Swapping residues in a minibinder for 5-hydroxyisourate hydrolase

The target is 5-hydroxyisourate hydrolase from the Terrabacteria group.

Target sequence: MSLSTHVLDAALGRPAAGVAVALTAPDGTVREGVTDDDGRIGDLAPGALPGGTYRLRFDTGSYFSATGQAGFYPEVVVAVTVDADRPHTHVPLLLSPFSYSTYRGS

Starting binder: GESLFELLLEFQIFAQSDPSDEELEKMIDKILDAVEKTDDPEEGQKVLFLLYQIMEDMGLIADFEEQVKRIERLMERFEKQ

Predicted starting complex, target first:
């Protein structure tokens, strides 16, 4: 397991389940996943990842619509540097209707 | 004063500045002190949940066992309200 994410709904105070996430590798290949009941995708990119710039696209608009929230973000896109020498990269998203934070997890 | 959510956001931002364990402990304790005094148990419950999840995502759970136990006790208290 080499890349994971965790989405938290800060307005509702719970995991953001059912968020579609697309991971685009430096070579343009795409892997997709959906957050589970705990708001997690544990192995969005299983196996060793080449180093470089990866982009996560979170379909936050569909999530806000499904949960009855009026959100500012039809999507959130986060570019991260993956270091091939690290065993794992964890990219959490703390999501509110009009604000988000992301940070490097462990 | 600051709302519980504002304190949580300060912690999340501060934790990304490579602080010492002592500095993190003080910030966590500040949040827990405020949650303990809140008149809004629903908000308190949300903030406790988010604090735990942020700590877990940052790999801090094992380093702050006393604070984690306090989070658990406060969550149990609010579940009965």

Every structure and binding effect described here is predicted by computer, and none is measured.

1. What do the binder swaps p.Gln12Leu, p.Leu50Ile and p.Ile54Ala do? Gln12, in helix 1, rests on the target's Tyr103. In helix 3, Leu50 covers the target's Leu8, Ala10 and Gly13, while Ile54 grazes Leu8, Leu94 and Tyr103. The swaps are predicted to be tolerated, with no real gain, so the starting design stays. Leu12 and Ala54 meet the target's Tyr103, and Ile50 its Ala10 and Leu94, suggesting some freedom among nonpolar side chains.

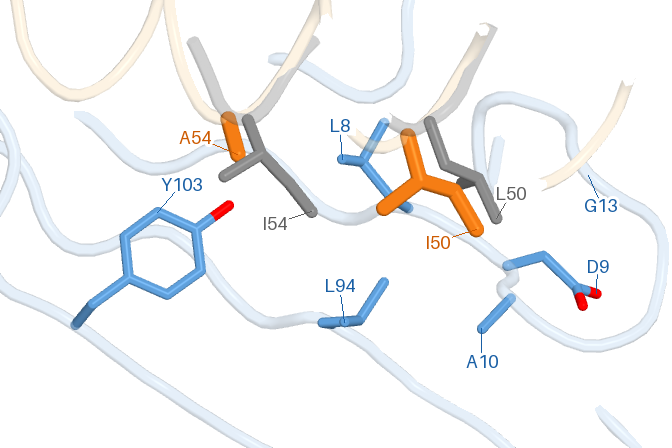
The swaps p.Leu50Ile and p.Ile54Ala (old side chains gray, new ones orange) beside the target's Leu8, Ala10, Leu94 and Tyr103 (blue). Throughout, dashed lines are the polar contacts of just the one model drawn; the text goes by what most predictions agree on, which may be fewer bonds.

2. How about p.Leu50Trp with p.Asp57Leu? Leu50 covers the patch around the target's Leu8. Asp57, also in helix 3, hydrogen-bonds to the target's His6 and His90, touches Pro92, forms a salt bridge with Arg40 and pairs backbones with Ser106. Computed binding goes down sharply, and no reliable complex emerges. Leucine cannot make aspartate's side-chain bonds, and tryptophan may be too bulky.

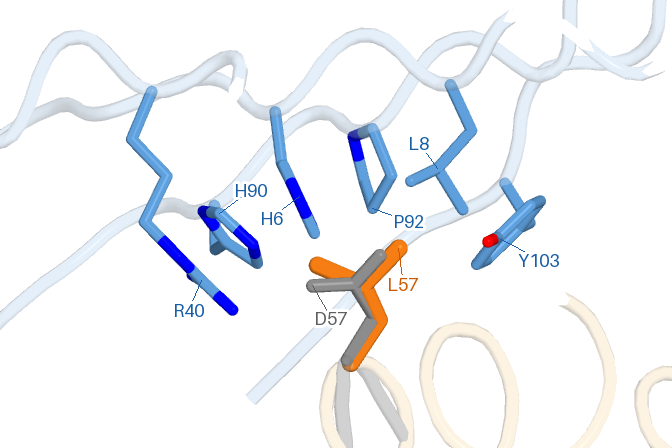
The swap p.Asp57Leu, overlaid on the earlier pose, with the target's His6, Arg40 and His90.

3. What follows from p.Gln16Trp, p.Glu56Leu and p.Met58Trp? Gln16 in helix 1 and Met58 in helix 3 lean on the target's Tyr103, and Glu56 pairs with its Arg40. The variant is predicted to bind far worse, with its placement uncertain. Crowding around the tyrosine or the missing negative charge could be responsible.

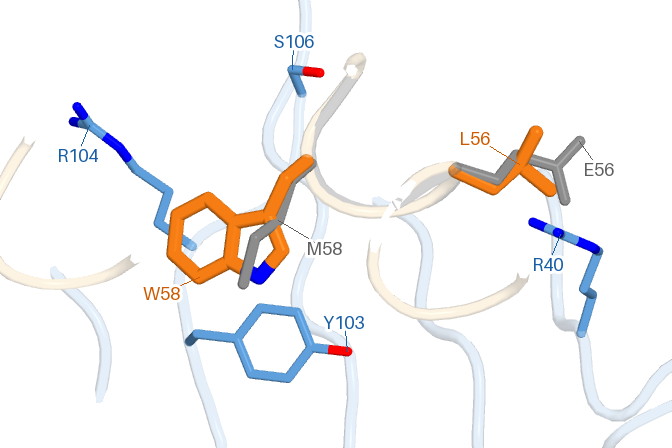
The swaps p.Met58Trp and p.Glu56Leu, overlaid on the earlier pose, near the target's Arg40 and Tyr103.

4. Where do p.Leu9Ile, p.Ile54Gln and p.Asp57Gln lead? Leu9, in helix 1, and Ile54 brush the target's Leu94, while Asp57 bonds to its His6, His90 and Arg40. This step is predicted to be very damaging and gives no dependable pose. Glutamine can hydrogen-bond but lacks aspartate's charge and short reach, and at position 54 it may suit the greasy surroundings poorly.

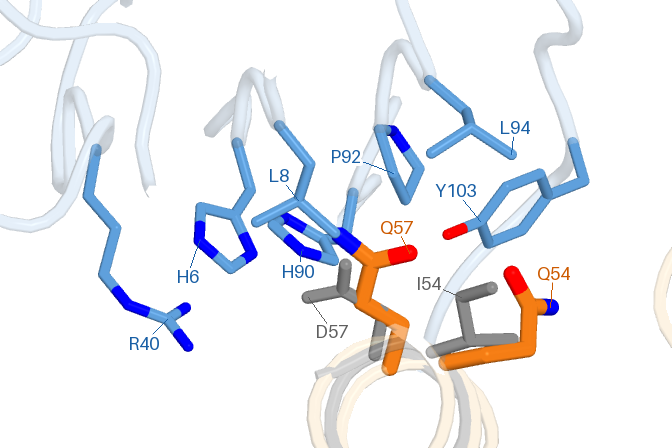
The swaps p.Asp57Gln and p.Ile54Gln, overlaid on the earlier pose, with the target's His6, His90 and Leu94.

5. What happens with p.Phe5Glu, p.Lys46Gln and p.Gln53Arg? Phe5, in helix 1, touches the target's Ala10. In helix 3, Lys46 hydrogen-bonds to the backbone of the target's Ala11 and lies along Leu12 and Gly13, while Gln53 contacts His6 and Leu8. Computed binding goes down steeply. Without a trustworthy structure the cause is unclear, though losing the lysine's hold on that loop is a candidate.

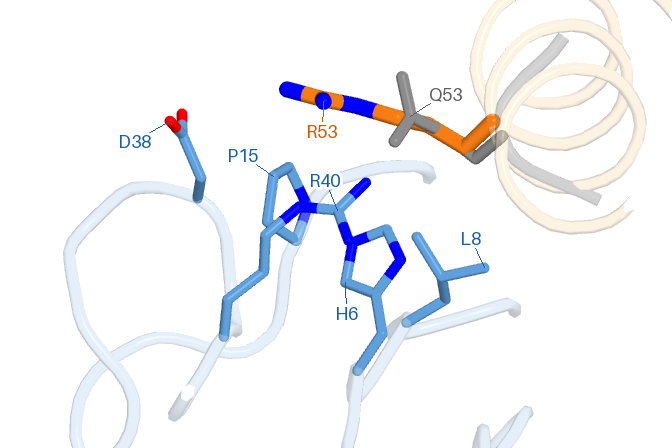
The swap p.Gln53Arg with the target's His6, Leu8, Asp38 and Arg40.

6. How does the binder take p.Phe5Tyr, p.Leu9Val and p.Gln53Lys? The old residues touch the target at Ala10, faintly at Leu94, and at His6 and Leu8, respectively. It is predicted to bind more weakly. Tyr5 adds a hydrogen bond to the target's Ser96, Val9 skims its Ser101, and Lys53 pairs with its Asp38. However, Lys53 also nears the target's positive Arg40, and the binder's Phe49 leaves Leu8, which together may outweigh the gains.

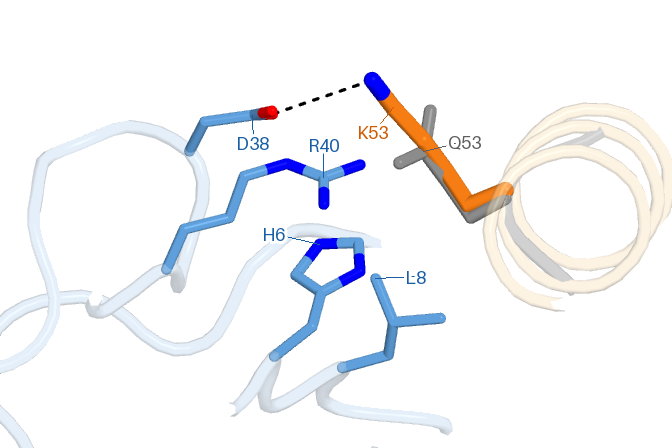
The swap p.Gln53Lys among the target's His6, Leu8, Asp38 and Arg40.

7. What about p.Gln16Leu, p.Leu50Asn and p.Gln53Thr? Gln16 meets the target's Tyr103, while Leu50 and Gln53 share its Leu8. The design is predicted to bind much worse, and its docking is unresolved. Polar asparagine is plausibly a poor cover for a nonpolar patch, though the other swaps may contribute.

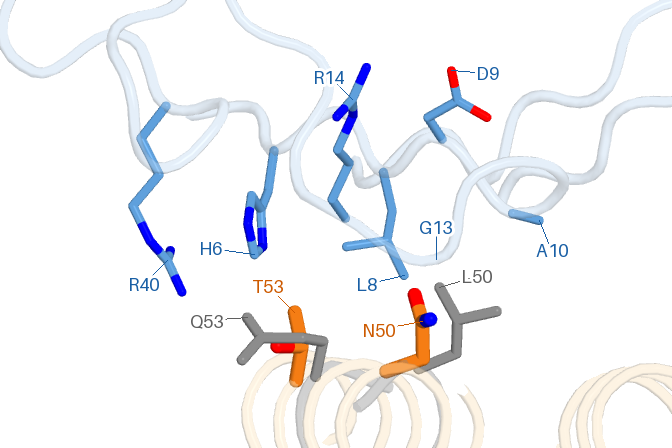
The swaps p.Leu50Asn and p.Gln53Thr near the target's His6, Leu8 and Ala10.

8. What comes of p.Lys46Pro, p.Gln53Asn and p.Glu56Ala? Lys46 holds the backbone of the target's Ala11, Gln53 sits against its His6 and Leu8, and Glu56 bridges to its Arg40. Computed binding goes down. Asn53 keeps the old contacts, but Pro46 only grazes the target's Gly13 and Ala56 makes no lasting contact. The lost polar links probably matter, and proline can also disturb a helix.

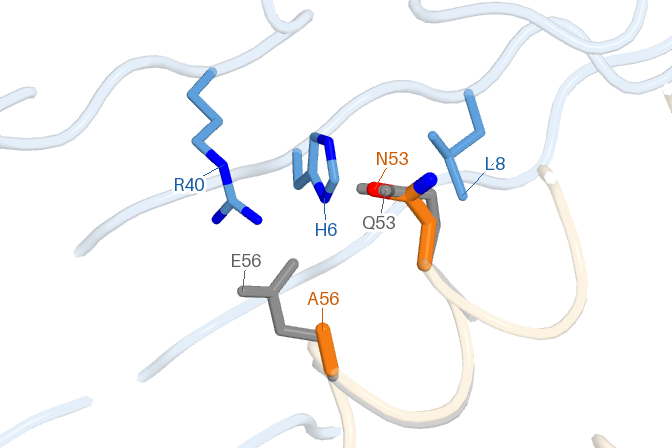
The swaps p.Gln53Asn and p.Glu56Ala with the target's His6, Leu8 and Arg40.

9. How do p.Phe5Met, p.Phe49Tyr and p.Gln53Arg fare? Phe5 meets the target's Ala10 and Gln53 its His6 and Leu8, while Phe49, in helix 3, spans Leu8, Gly13, Arg14 and Pro15. Computed binding is about unchanged, and the starting design remains the best design so far. Met5 hardly reaches the target, and Tyr49 loses its Leu8. Arg53 bonds to the target's His6 and Asp38 but approaches Arg40, so gains and losses may cancel. This arginine alone seems unlikely to explain step 5.

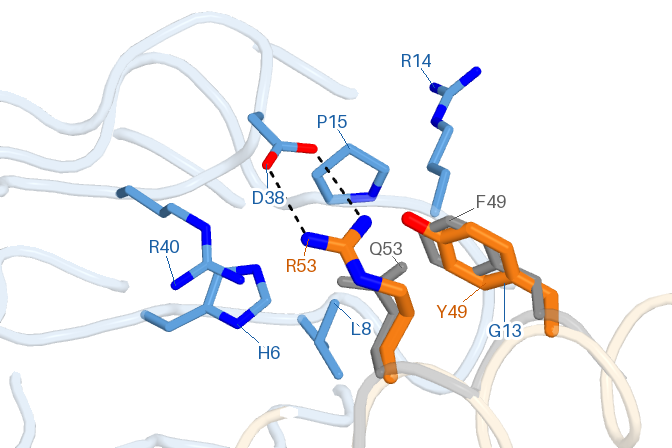
The swaps p.Phe49Tyr and p.Gln53Arg near the target's His6, Pro15, Asp38 and Arg40.

10. What is the effect of p.Gln53Glu with p.Met58Leu? Gln53 lies on the target's His6 and Leu8, and Met58 on its Tyr103. The pair is predicted to be advantageous, and this becomes the best design so far. Both positions keep their packing. Glu53 adds a salt bridge to the target's Arg40, and the Leu58 backbone hydrogen-bonds to its Ser106. Complementing the arginine's charge is a likely benefit, though neither swap is tested alone.

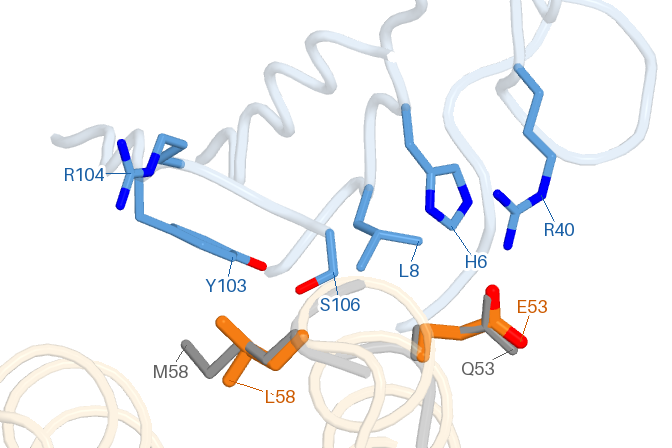
The swaps p.Gln53Glu and p.Met58Leu with the target's Arg40, Tyr103 and Ser106.

11. Starting from that design, what do p.Lys46Trp, p.Glu53Leu and p.Gly59Tyr bring? Lys46 bonds to the target's Ala11, Glu53 pairs with its Arg40, and Gly59, in the loop after helix 3, brushes its Ser106. The variant is predicted to bind far more weakly, with no convincing arrangement on the target. Removing both charged side chains may be the cause, as may stiffening the loop.

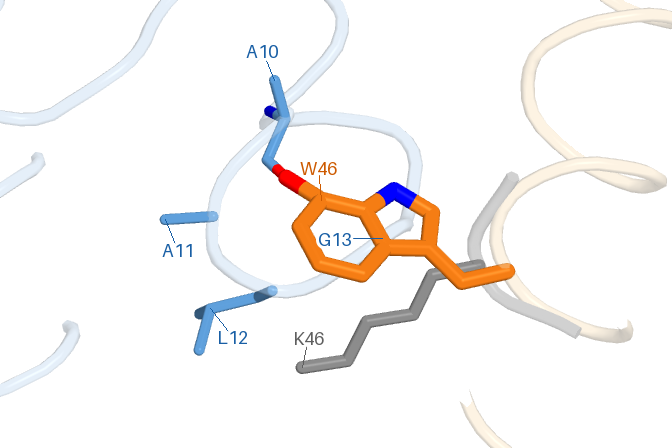
The swap p.Lys46Trp beside the target's Ala11, Leu12 and Gly13.

12. What if the swaps are p.Phe5His, p.Lys46Phe and p.Asp57Phe? Phe5 and Lys46 meet the target's loop at Ala10 and Ala11, and Asp57 engages its histidines and Arg40. Computed binding goes down a long way, leaving the pose in doubt. Phenylalanine offers no polar group, so side-chain bonds are presumably lost at both ends of the interface.

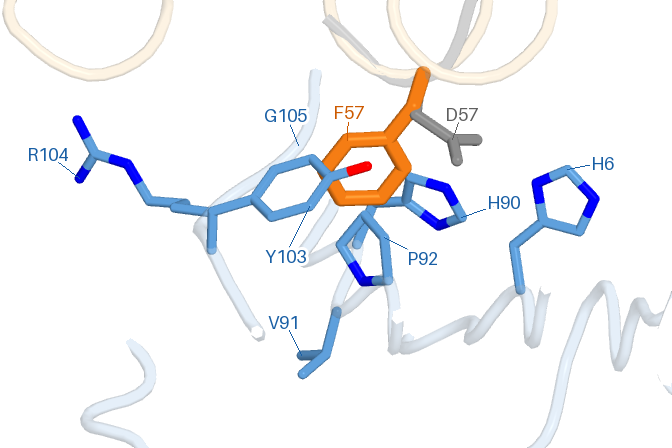
The swap p.Asp57Phe, overlaid on the earlier pose, with the target's His6, His90 and Pro92.

13. What results from p.Lys46His, p.Phe49Arg and p.Leu58Met? Lys46 bonds to the target's Ala11, Phe49 covers its Leu8 and Gly13 through Pro15, and Leu58 meets its Tyr103 and Ser106. The combination is predicted to be highly damaging. Met58 keeps those contacts, and His46 bonds to the backbone of the target's Leu12 instead. Arg49 touches only the target's Arg14, and the binder's Leu50 slips off Leu8. A positive charge on this largely nonpolar surface may be the problem.

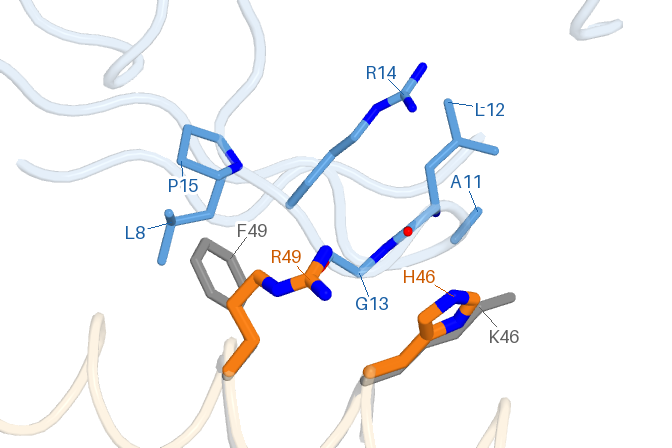
The swaps p.Phe49Arg and p.Lys46His near the target's Leu8, Leu12 and Arg14.

14. How do p.Phe49Tyr, p.Glu53Phe and p.Ile54Ser play out? Phe49 reaches the target's Pro15, Glu53 pairs with its Arg40, and Ile54 lightly touches its Leu94 and Tyr103. The binder is predicted to bind far worse, and cannot be placed with confidence. Since Tyr49 is tolerated in step 9, suspicion falls on the bulky, uncharged Phe53 or the polar Ser54.

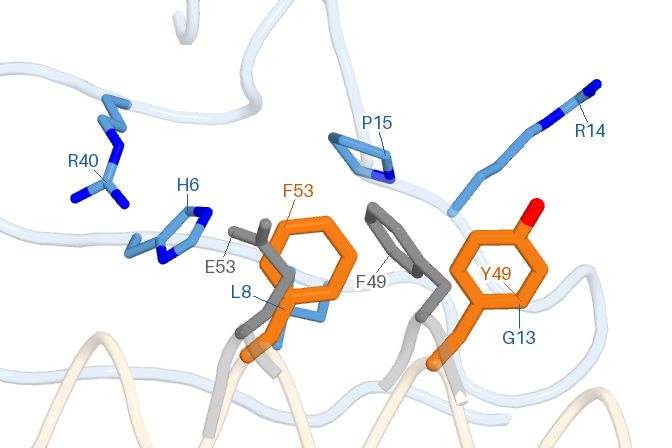
The swaps p.Glu53Phe and p.Phe49Tyr with the target's His6, Pro15 and Arg40.

15. What do p.Lys46Glu, p.Leu50Glu and p.Glu53Lys do together? The old residues engage the target's Ala11 backbone, Leu8 patch and Arg40, respectively. Computed binding goes down heavily, and no clear pose is found. Each swap looks costly: Glu46 cannot normally donate a hydrogen bond, Glu50 would bury a charge, and Lys53 would face a like charge.

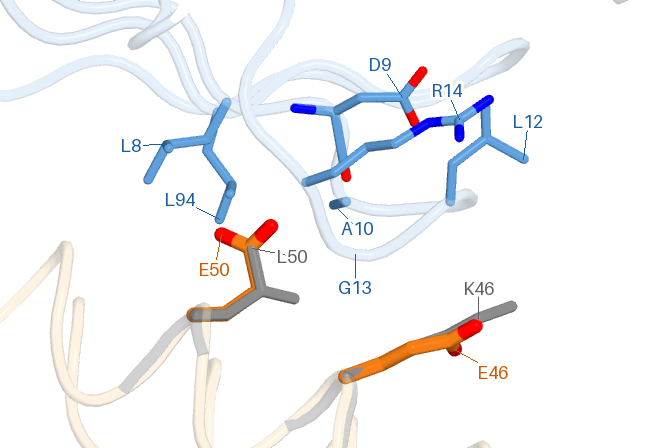
The swaps p.Lys46Glu and p.Leu50Glu, overlaid on the earlier pose, near the target's Leu8, Ala10 and Leu12.

16. And p.Phe5Arg, p.Glu56Asp and p.Glu72Lys? Phe5 rests on the target's Ala10, Glu56 pairs with its Arg40, and Glu72, in helix 4, has no steady partner on the target. The variant is predicted to bind more tightly and takes over as the best design so far. Arg5 hydrogen-bonds to the backbone of the target's Ala10, Asp56 keeps the salt bridge, and Lys72 stays clear. The new bond may help, but the credit cannot be divided.

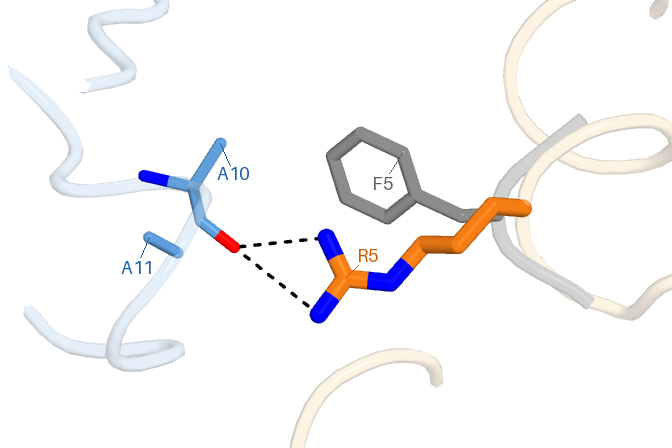
The swap p.Phe5Arg beside the target's Ala10 and Ala11.

17. On this background, what about p.Gln12Ile, p.Phe49Val and p.Ile54Val? Gln12 here hydrogen-bonds to the target's Ser101 and touches Tyr103, Phe49 spans its Leu8 and Gly13 through Pro15, and Ile54 grazes its Leu94 and Tyr103. Computed binding goes up, so all three are carried forward. Val49 keeps only the target's Gly13, and the Ser101 bond disappears. However, Ile12 and Val54 both sit against the target's Tyr103, which the binder's Asp57 now also touches and hydrogen-bonds to. The smaller side chains may let helix 3 settle closer to that ring.

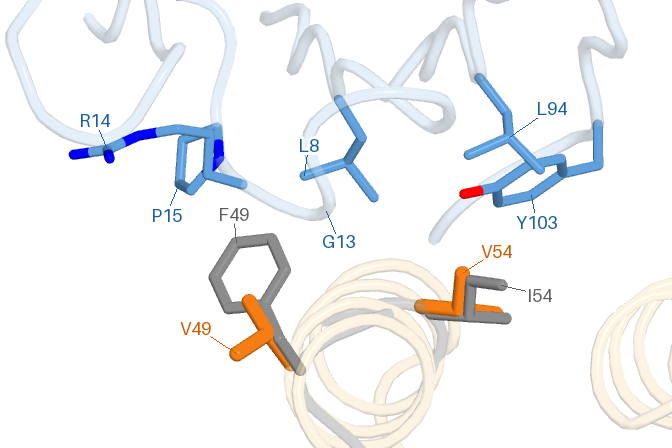
The swaps p.Phe49Val and p.Ile54Val with the target's Gly13, Leu94 and Tyr103.

18. What changes with p.Phe11Met, p.Gln16Asn and p.Lys26Ala? Phe11 in helix 1 and Lys26 in helix 2 make no stable contact with the target, while Gln16 now only skims its Tyr103 and Arg104. The design is predicted to bind worse and is set aside. The new residues' contacts are much the same and do not explain the drop. Elsewhere, the binder's Val49 stops packing against the target's Gly13, as do Val54 and Asp57 against Tyr103, perhaps through a shift in the helices.

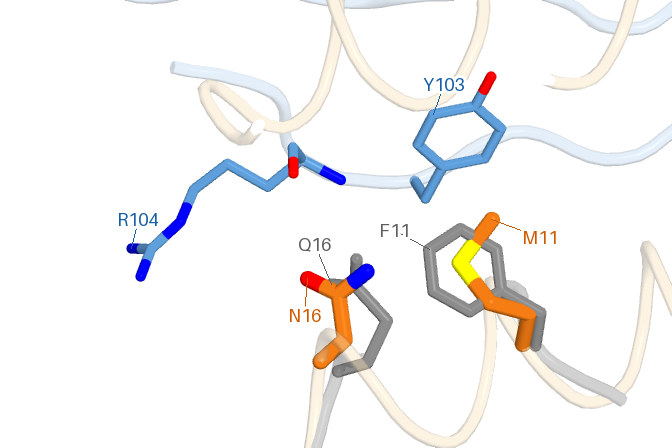
The swaps p.Gln16Asn and p.Phe11Met with the target's Tyr103 and Arg104.

The best design overall comes from step 17 and combines the swaps of steps 10, 16 and 17. It is predicted to bind far better than the starting design, with a confidently modelled interface.

Final binder: GESLRELLLEFIIFAQSDPSDEELEKMIDKILDAVEKTDDPEEGQKVLVLLYEVMDDLGLIADFEEQVKRIKRLMERFEKQ

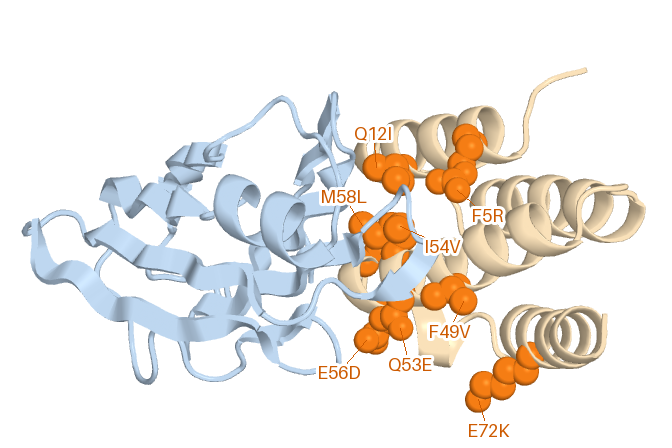
The final complex, with the target pale blue, the binder pale orange and side chains that differ from the start as orange spheres.

What does this target want? The predictions favor an interface carried by helix 3, with acidic binder residues at 53 and 56 facing the target's Arg40, and Asp57 bonding to its His6, His90 and Tyr103. They favor modest nonpolar side chains in the middle: Val49 and Leu50 over the target's Leu8-to-Gly13 stretch, and Ile12, Val54 and Leu58 around its Tyr103. Long hydrogen-bond donors, the binder's Arg5 and Lys46, suit the backbone of the target's Ala10 and Ala11.

The predictions disfavor replacing the binder's Lys46 or Asp57, removing the acid at 56, placing polar side chains at 50 or 54 or arginine at 49, and adding tryptophan at the interface. Every step changes several residues at once, so these preferences are inferred from combinations.